The target is a CinA family protein from Pseudomonadota.

Target sequence: MLKKNKIKVAVAESCTGGLISYNLTKISGASKYFMTGIVSYSNKSKIELLKVRQRTLTKYGSVSPETCKEMCKNLLKITKSNIAISVTGVAGPDGGTKKKPIGLVYIGICSKKNLEIIKFNFNKKDSIIKKKLFPHISRGID

Starting minibinder: DEVVVELFQEEIERYAKNKGGRLVLTLDEIVEILREYLKRRMGFDDEILDIISVVLESAYEAAN

All structures here are computed rather than measured, so every effect on binding is a prediction.

## Candidate 1: Positions 1, 8, 58 and 63

Problem: The binder's Asp1 has no steady contact, and Phe8 in helix 1 rests on target Ile118 and Phe120. In helix 3, Ser58 meets target Leu19 and Ile20 and hydrogen-bonds to Asn23, while Ala63 touches Phe122. Do Asp1Ser, Phe8His, Ser58Asn and Ala63Lys compromise predicted recognition?

Solution: Yes, severely, so the starting design remains the template, the best design so far. The binder shifts. Asn58 keeps the hydrogen bond, but His8 loses its partners and Lys63 only grazes the target. Polar histidine may suit that greasy patch poorly.

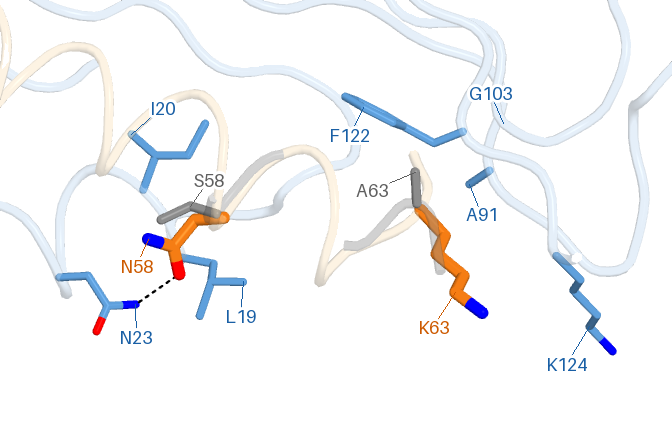
Ala63Lys and Ser58Asn with target Leu19, Asn23 and Phe122; old side chains are gray, new ones orange and target residues blue. These views use one predicted model apiece and draw its polar contacts as dashes; the discussion ignores those that don't recur across predictions.

## Candidate 2: Positions 9 and 54

Problem: Gln9 in helix 1 touches target Lys132, and Val54 in helix 3 sits against target Asn23, Leu24 and Ile27. With Gln9Met and Val54Phe, would you predict a stronger or weaker binder?

Solution: Much weaker. Met9 has no steady partner. Phe54 keeps valine's neighbors, but the binder moves and its Ile30 leaves target Phe120. The ring may be too bulky here.

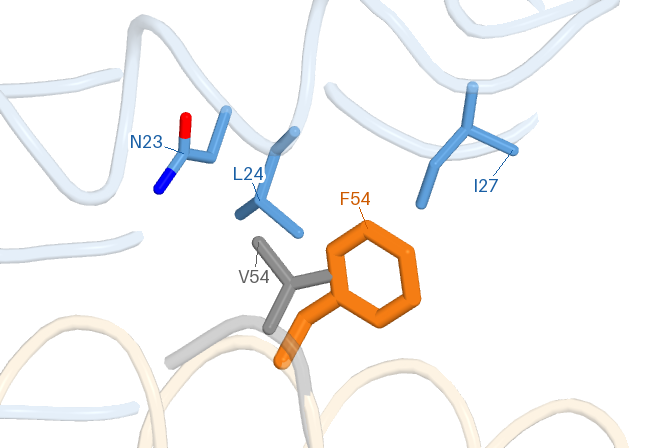
Val54Phe with target Asn23, Leu24 and Ile27.

## Candidate 3: Positions 8 and 60

Problem: Phe8 covers target Ile118 and Phe120, and Tyr60 in helix 3 lies on target Phe122. How would Phe8Met and Tyr60Met change the modeled interaction?

Solution: They would weaken it. In a shifted pose, Met60 still reaches Phe122, but Met8 only brushes Ile118. Flexible chains may replace flat rings poorly, even when hydrophobic.

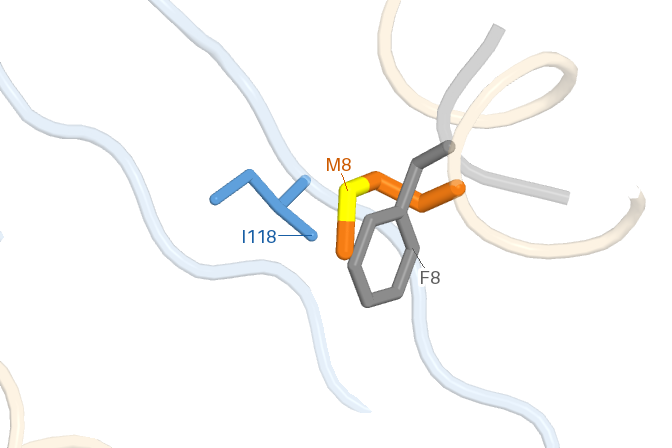
Phe8Met with target Ile118, the old binder overlaid on the new pose.

## Candidate 4: Positions 25, 44, 47 and 61

Problem: In the loops, Leu25 touches target Ile129, and Phe44 covers target Ile83 and Ile109. In helix 3, Glu47 hydrogen-bonds to target Tyr33, and Glu61 leans on target Leu19. What is the expected outcome of Leu25Tyr, Phe44Ser, Glu47Gln and Glu61Lys?

Solution: Probably diminished binding. The pose moves, Tyr25 and Ser44 disengage, and Gln47 loses the hydrogen bond, while Lys61 stays on Leu19. Uncovering the isoleucines beneath Phe44 is one plausible cost.

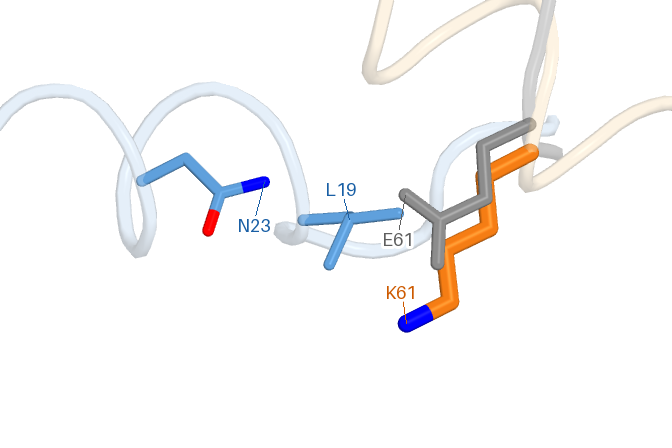
Glu61Lys with target Leu19 and Asn23.

## Candidate 5: Positions 9, 13, 59 and 61

Problem: Gln9 and Glu13 in helix 1 touch target Lys132 and Leu133, respectively. In helix 3, Ala59 lightly contacts target Thr16, Val87, Val105, Ile107 and Phe122, and Glu61 meets Leu19. Is the Gln9Leu, Glu13Gln, Ala59Lys, Glu61Lys variant a predicted improvement or regression?

Solution: A large regression, with no reliable placement on the target. Lys59 is a natural suspect, since it brings a long, charged chain to a mostly nonpolar site.

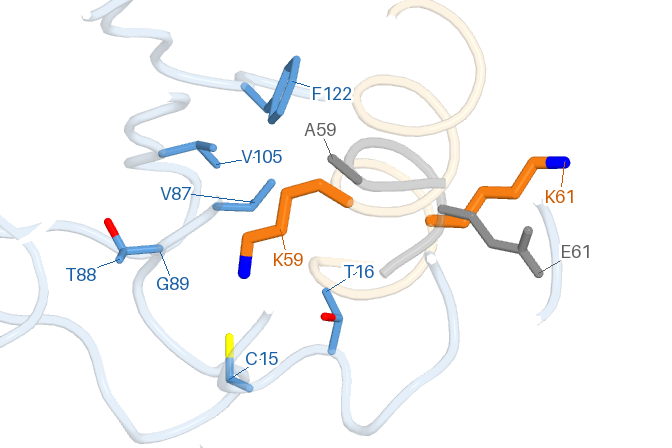
Ala59Lys and Glu61Lys with target Thr16, Val87, Val105 and Phe122.

## Candidate 6: Positions 8, 23, 37 and 41

Problem: Phe8 lies on target Ile118 and Phe120. Loop residue Leu23 touches target Phe134 and makes a backbone hydrogen bond to Ser127. In helix 2, Tyr37 hydrogen-bonds to target Glu116, and Arg41 forms a salt bridge with it. Do Phe8Leu, Leu23Glu, Tyr37Asp and Arg41Gln compromise predicted recognition?

Solution: Yes. Leu8 holds its patch as the binder shifts, but Glu23 detaches, Gln41 loses the salt bridge, and Asp37 puts negative charge beside Glu116. That repulsion may help outweigh new salt bridges from binder Glu2 to target Lys69 and Lys73.

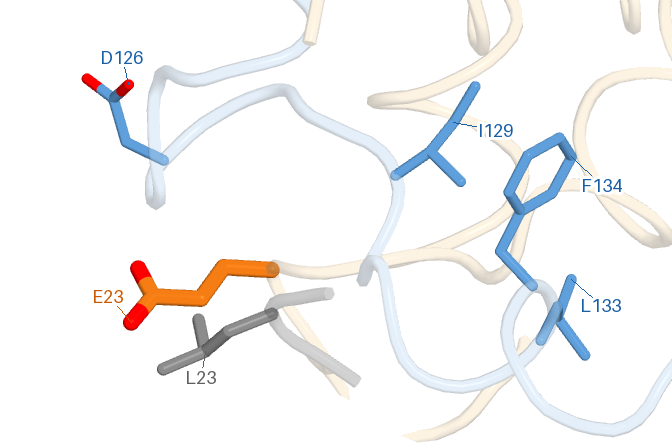
Leu23Glu with target Ile129, Leu133 and Phe134.

## Candidate 7: Positions 1 and 55

Problem: Asp1 has no steady partner, while Val55 in helix 3 nestles among target Ile20, Ile85 and Ile107. With Asp1Glu and Val55Lys, would you predict a stronger or weaker binder?

Solution: Far weaker, and no dependable pose emerges. The change at the free end is mild, so burying lysine's charge among isoleucines is the likelier cause.

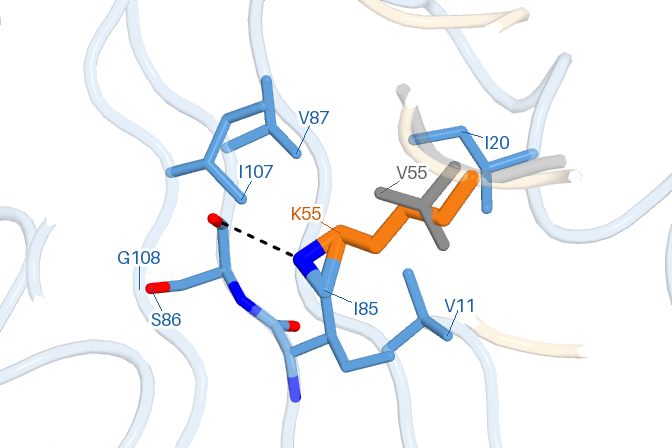
Val55Lys with target Ile20, Ile85 and Ile107.

## Candidate 8: Positions 58 and 60

Problem: Ser58 sits by target Leu19 and Ile20 and hydrogen-bonds to Asn23, while Tyr60 rests on target Phe122. How would Ser58Gln and Tyr60Phe change the modeled interaction?

Solution: They would weaken it. Both new residues keep those contacts, but the binder shifts, parting its Ile51 from target Tyr33 and its Glu61 from target Leu19. The longer glutamine may nudge helix 3 aside, though tyrosine's missing hydroxyl could also matter.

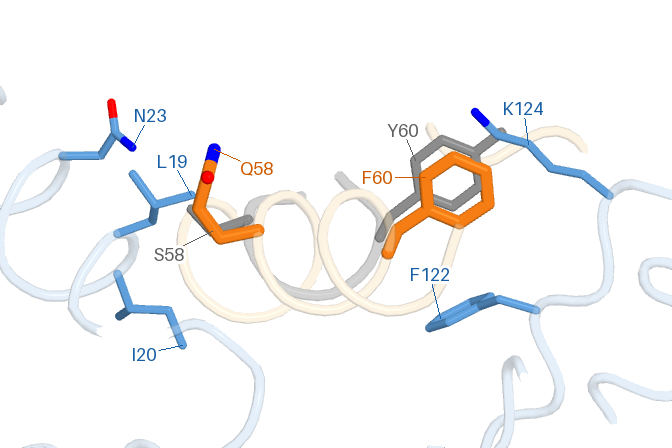
Ser58Gln and Tyr60Phe with target Leu19, Ile20, Asn23 and Phe122.

## Candidate 9: Positions 9 and 30

Problem: Gln9 touches target Lys132, and Ile30 in helix 2 contacts target Phe120. What is the expected outcome of Gln9Asn and Ile30Gln?

Solution: Probably unchanged binding, and the template stays. Asn9 lets go and Gln30 only skims Phe120 and Phe122. In the shifted pose, binder Leu34 settles on Phe120, perhaps compensating. Neither original contact looks essential.

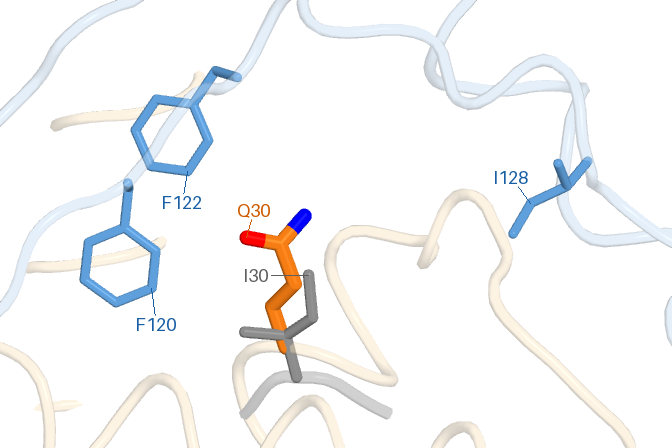
Ile30Gln with target Phe120, Phe122 and Ile128.

## Candidate 10: Positions 12, 41, 47 and 60

Problem: Ile12 in helix 1 touches target Ile129. Arg41 pairs with target Glu116, Glu47 hydrogen-bonds to target Tyr33, and Tyr60 lies on target Phe122. Is the Ile12Lys, Arg41His, Glu47Leu, Tyr60Arg variant a predicted improvement or regression?

Solution: A large regression. The binder moves, Lys12 and Leu47 lose contact, and Arg60 stays on Phe122. The shorter, mostly neutral His41 makes no salt bridge, so lost polar pairings may explain part of the drop.

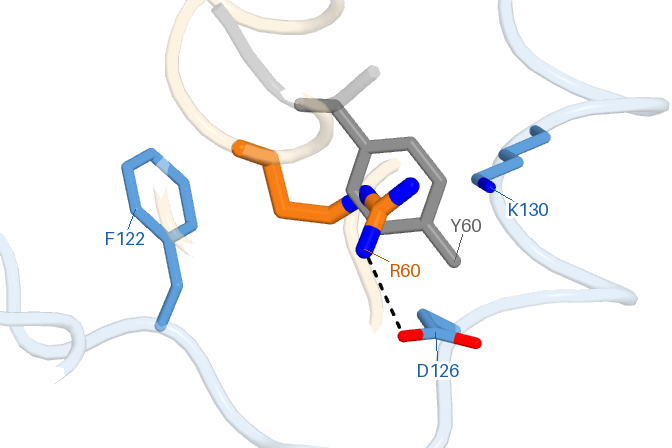
Tyr60Arg with target Phe122, Asp126 and Lys130.

## Candidate 11: Positions 38, 41, 44 and 61

Problem: Leu38 in helix 2 contacts target Ile109 and Glu116. Arg41 pairs with that glutamate, Phe44 covers target Ile83 and Ile109, and Glu61 meets target Leu19. Do Leu38Ser, Arg41Ile, Phe44Lys and Glu61Pro compromise predicted recognition?

Solution: Yes, badly, leaving no credible pose. The changes remove hydrophobic cover from Ile109, take away the arginine's charge and put proline in a helix. Any of these could contribute.

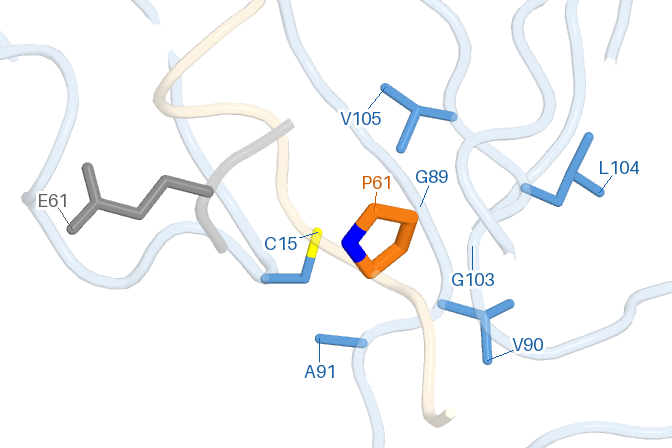
Glu61Pro with target Cys15, Val90 and Ala91, the variant overlaid on the earlier design's pose.

## Candidate 12: Positions 22 and 38

Problem: Loop residue Arg22 grazes target Leu133, and Leu38 sits on target Ile109 and Glu116. With Arg22Leu and Leu38Trp, would you predict a stronger or weaker binder?

Solution: Weaker. Leu22 remains peripheral. Trp38 contacts Ile109 and Ile118 and hydrogen-bonds to Glu116, but binder Met42 loses Ile109 and binder Leu56 loses target Phe122. The large ring may gain its contacts at other residues' expense.

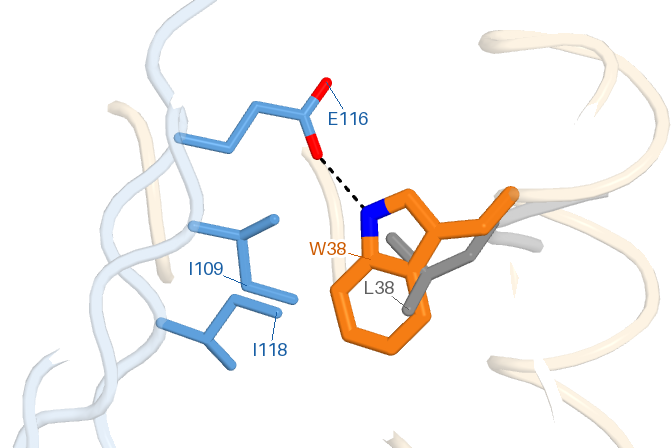
Leu38Trp with target Ile109, Glu116 and Ile118.

## Candidate 13: Positions 12 and 13

Problem: Ile12 and Glu13 in helix 1 touch target Ile129 and Leu133, respectively. How would Ile12Lys and Glu13Ile change the modeled interaction?

Solution: They likely wouldn't change its strength, and the template stays. Both positions disengage as the binder shifts, while its Glu6 finds target Lys119. These contacts seem dispensable, which suggests Ile12Lys was not the main trouble in candidate 10.

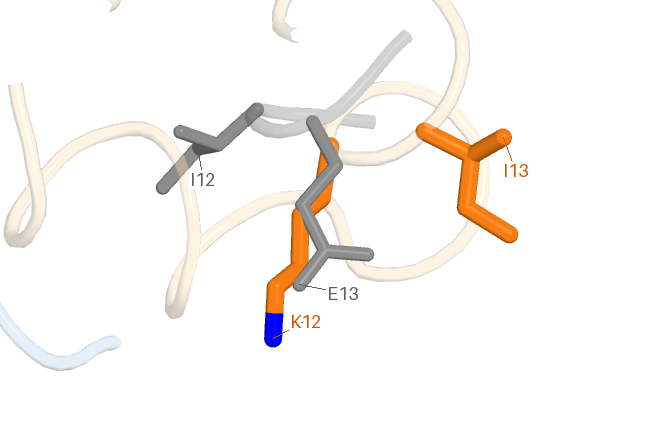
Ile12Lys and Glu13Ile, the old binder overlaid on the new pose, with no target residue near enough to draw.

## Candidate 14: Positions 5 and 64

Problem: Val5, in the loop before helix 1, brushes target Ile117, and the terminal Asn64 touches target Lys124. What is the expected outcome of Val5Pro and Asn64Ser?

Solution: Probably improved binding, and this becomes the template. Pro5 nestles against target Pro65 and Ile117, while Ser64 only grazes Phe122. Proline's rigid ring may steady the loop against the target, although the two changes are not tested separately.

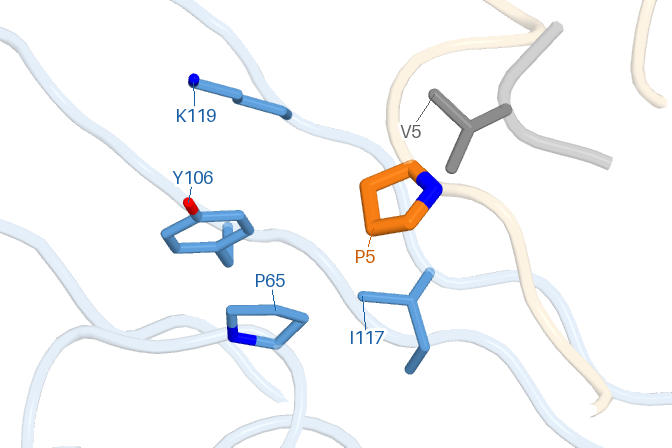
Val5Pro with target Pro65, Ile117 and Lys119.

## Candidate 15: Positions 22, 37, 38 and 56

Problem: Arg22 grazes target Leu133, Tyr37 hydrogen-bonds to target Glu116, and Leu38 meets target Ile109 and Glu116. Leu56 in helix 3 lies against target Phe120 and Phe122. Is the Arg22Asp, Tyr37Ala, Leu38Met, Leu56Lys variant a predicted improvement or regression?

Solution: A large regression, with no trustworthy pose. Lysine probably suits the aromatic patch poorly, and alanine cannot supply tyrosine's hydrogen bond.

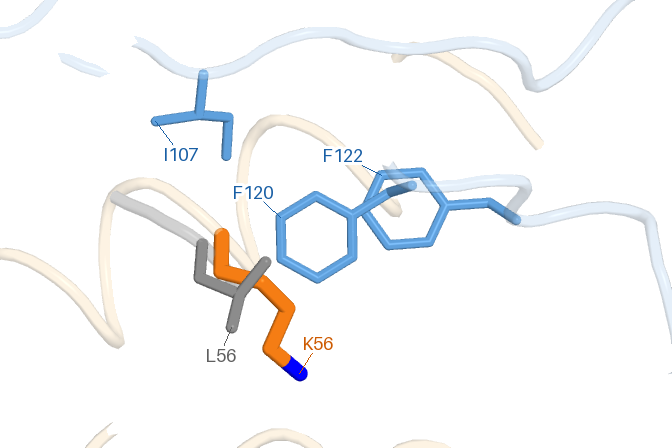
Leu56Lys with target Ile107, Phe120 and Phe122.

## Candidate 16: Positions 22, 34, 51 and 52

Problem: Arg22 grazes target Leu133, and Leu34 in helix 2 only just reaches target Ile118 and Phe120. In helix 3, Ile51 contacts target Val9, Leu24 and Tyr33, and Ile52 touches Ile109. Do Arg22Pro, Leu34Phe, Ile51Arg and Ile52Met compromise predicted recognition?

Solution: No, it improves, and all four changes join the template. Phe34 spans target Ile109, Ile118 and Phe120, and Met52 adds Ile85. Arg51 lies along Leu24, Ile27 and Tyr33, presumably using its nonpolar stem. Pro22 makes no steady contact, while binder Pro5 gains a backbone hydrogen bond to target Lys119. Fuller coverage of the hydrophobic strands is a plausible reason, but no change earns the credit alone.

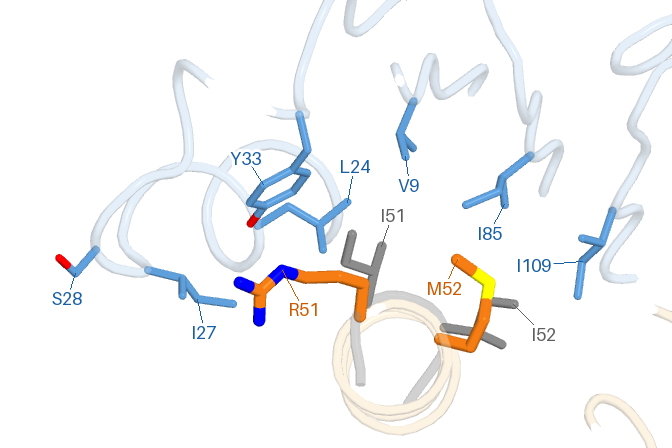
Ile51Arg and Ile52Met with target Leu24, Ile27, Tyr33, Ile85 and Ile109.

## Candidate 17: Positions 3 and 63

Problem: Loop residue Val3 touches target Lys69 and Ile117, and Ala63 now makes a backbone hydrogen bond to target Asn123. With Val3Ile and Ala63Phe, would you predict a stronger or weaker binder?

Solution: Neither; it is comparable, and the template stays. Ile3 adds target Pro65. Phe63 gives up the hydrogen bond and reaches target Cys15, Thr16, Gly89, Val90, Ala91 and Val105. There is room for a ring, but the added contacts don't explain the flat result.

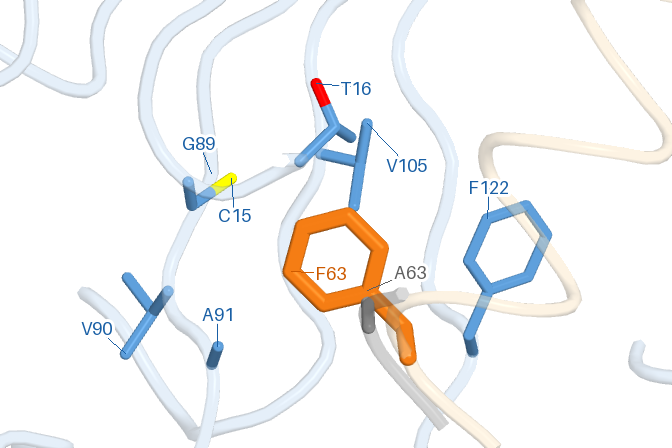
Ala63Phe with target Cys15, Thr16, Val90, Ala91 and Val105.

## Candidate 18: Positions 13 and 42

Problem: Glu13 now has no steady partner, while Met42 in helix 2 stretches across target Ile109, Cys110, Asn114 and Glu116. How would Glu13Pro and Met42Ile change the modeled interaction?

Solution: They would weaken it greatly. Ile42 falls short of Ile109 and Cys110. The binder shifts, its Asp1 loses a salt bridge to target Lys73, and its Pro5 leaves target Pro65 and Lys119. Isoleucine was tolerated at position 13, but proline, though touching nothing, may distort helix 1.

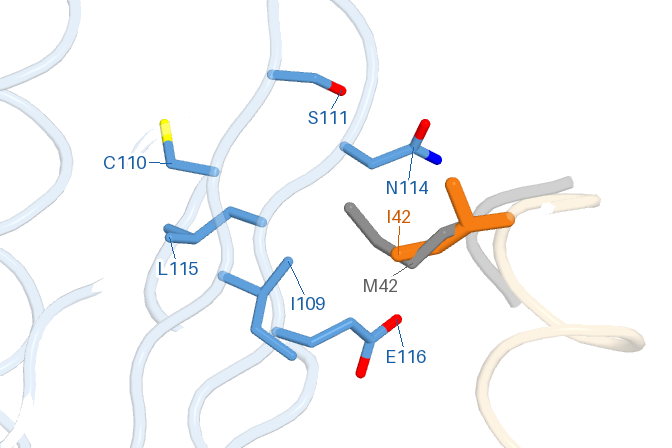
Met42Ile with target Ile109, Cys110, Asn114 and Glu116.

## Candidate 19: Positions 44 and 55

Problem: Phe44 covers target Ile83 and Ile109, and Val55 sits against target Ile20 and Ile85. What is the expected outcome of Phe44Ser and Val55Leu?

Solution: Probably much diminished binding. Leu55 adds target Ile107, but Ser44 disengages. Binder Phe34 also loses Ile109, and Ile48 loses Ile83. As in candidate 4, removing the ring may loosen this patch, though crowding by leucine is possible too.

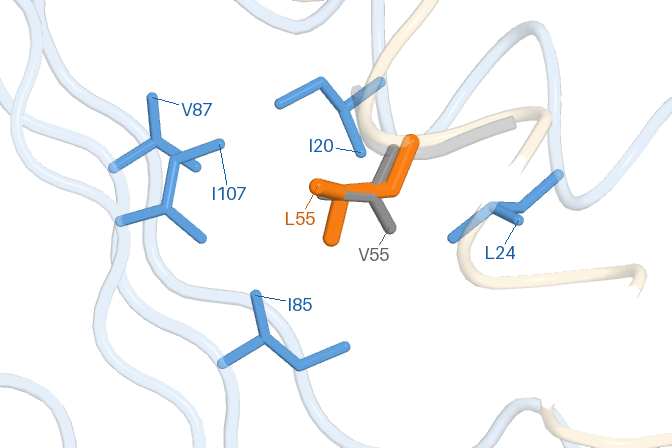
Val55Leu with target Ile20, Ile85 and Ile107.

## What the target wants

The best design is candidate 16, predicted to bind far better than the start. It carries Val5Pro, Arg22Pro, Leu34Phe, Ile51Arg, Ile52Met and Asn64Ser.

Final sequence: DEVVPELFQEEIERYAKNKGGPLVLTLDEIVEIFREYLKRRMGFDDEILDRMSVVLESAYEAAS

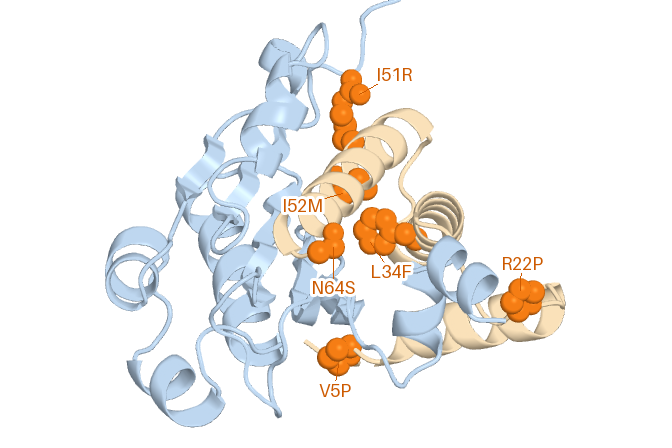
The final complex, with the target pale blue, the binder pale orange and side chains that differ from the start as orange spheres.

Because the changes come in groups, preferences at single positions are inferences. The predictions favor hydrophobic cover over the target's strands. Binder Phe8 and Phe34 lie on target Ile118 and Phe120, while Leu38, Met42, Phe44, Ile48 and Met52 cover the patch formed by target Ile83, Ile85 and Ile109. Binder Leu56 and Tyr60 meet target Phe122.

Along helix 3, the models favor compact residues at 54, 55, 58 and 59, and accept a long arginine at 51. The favored polar pairings are binder Tyr37 and Arg41 with target Glu116, and binder Ser58 with target Asn23. Proline suits loop position 5, beside target Pro65 and Ile117, while the original contacts at 9, 12, 13 and 30 appear expendable.

The predictions argue against lysine at 55, 56 or 59, negative charge beside target Glu116, proline within helices, loss of the Phe44 ring, and bulky rings at 38 or 54, where they seem to displace other contacts.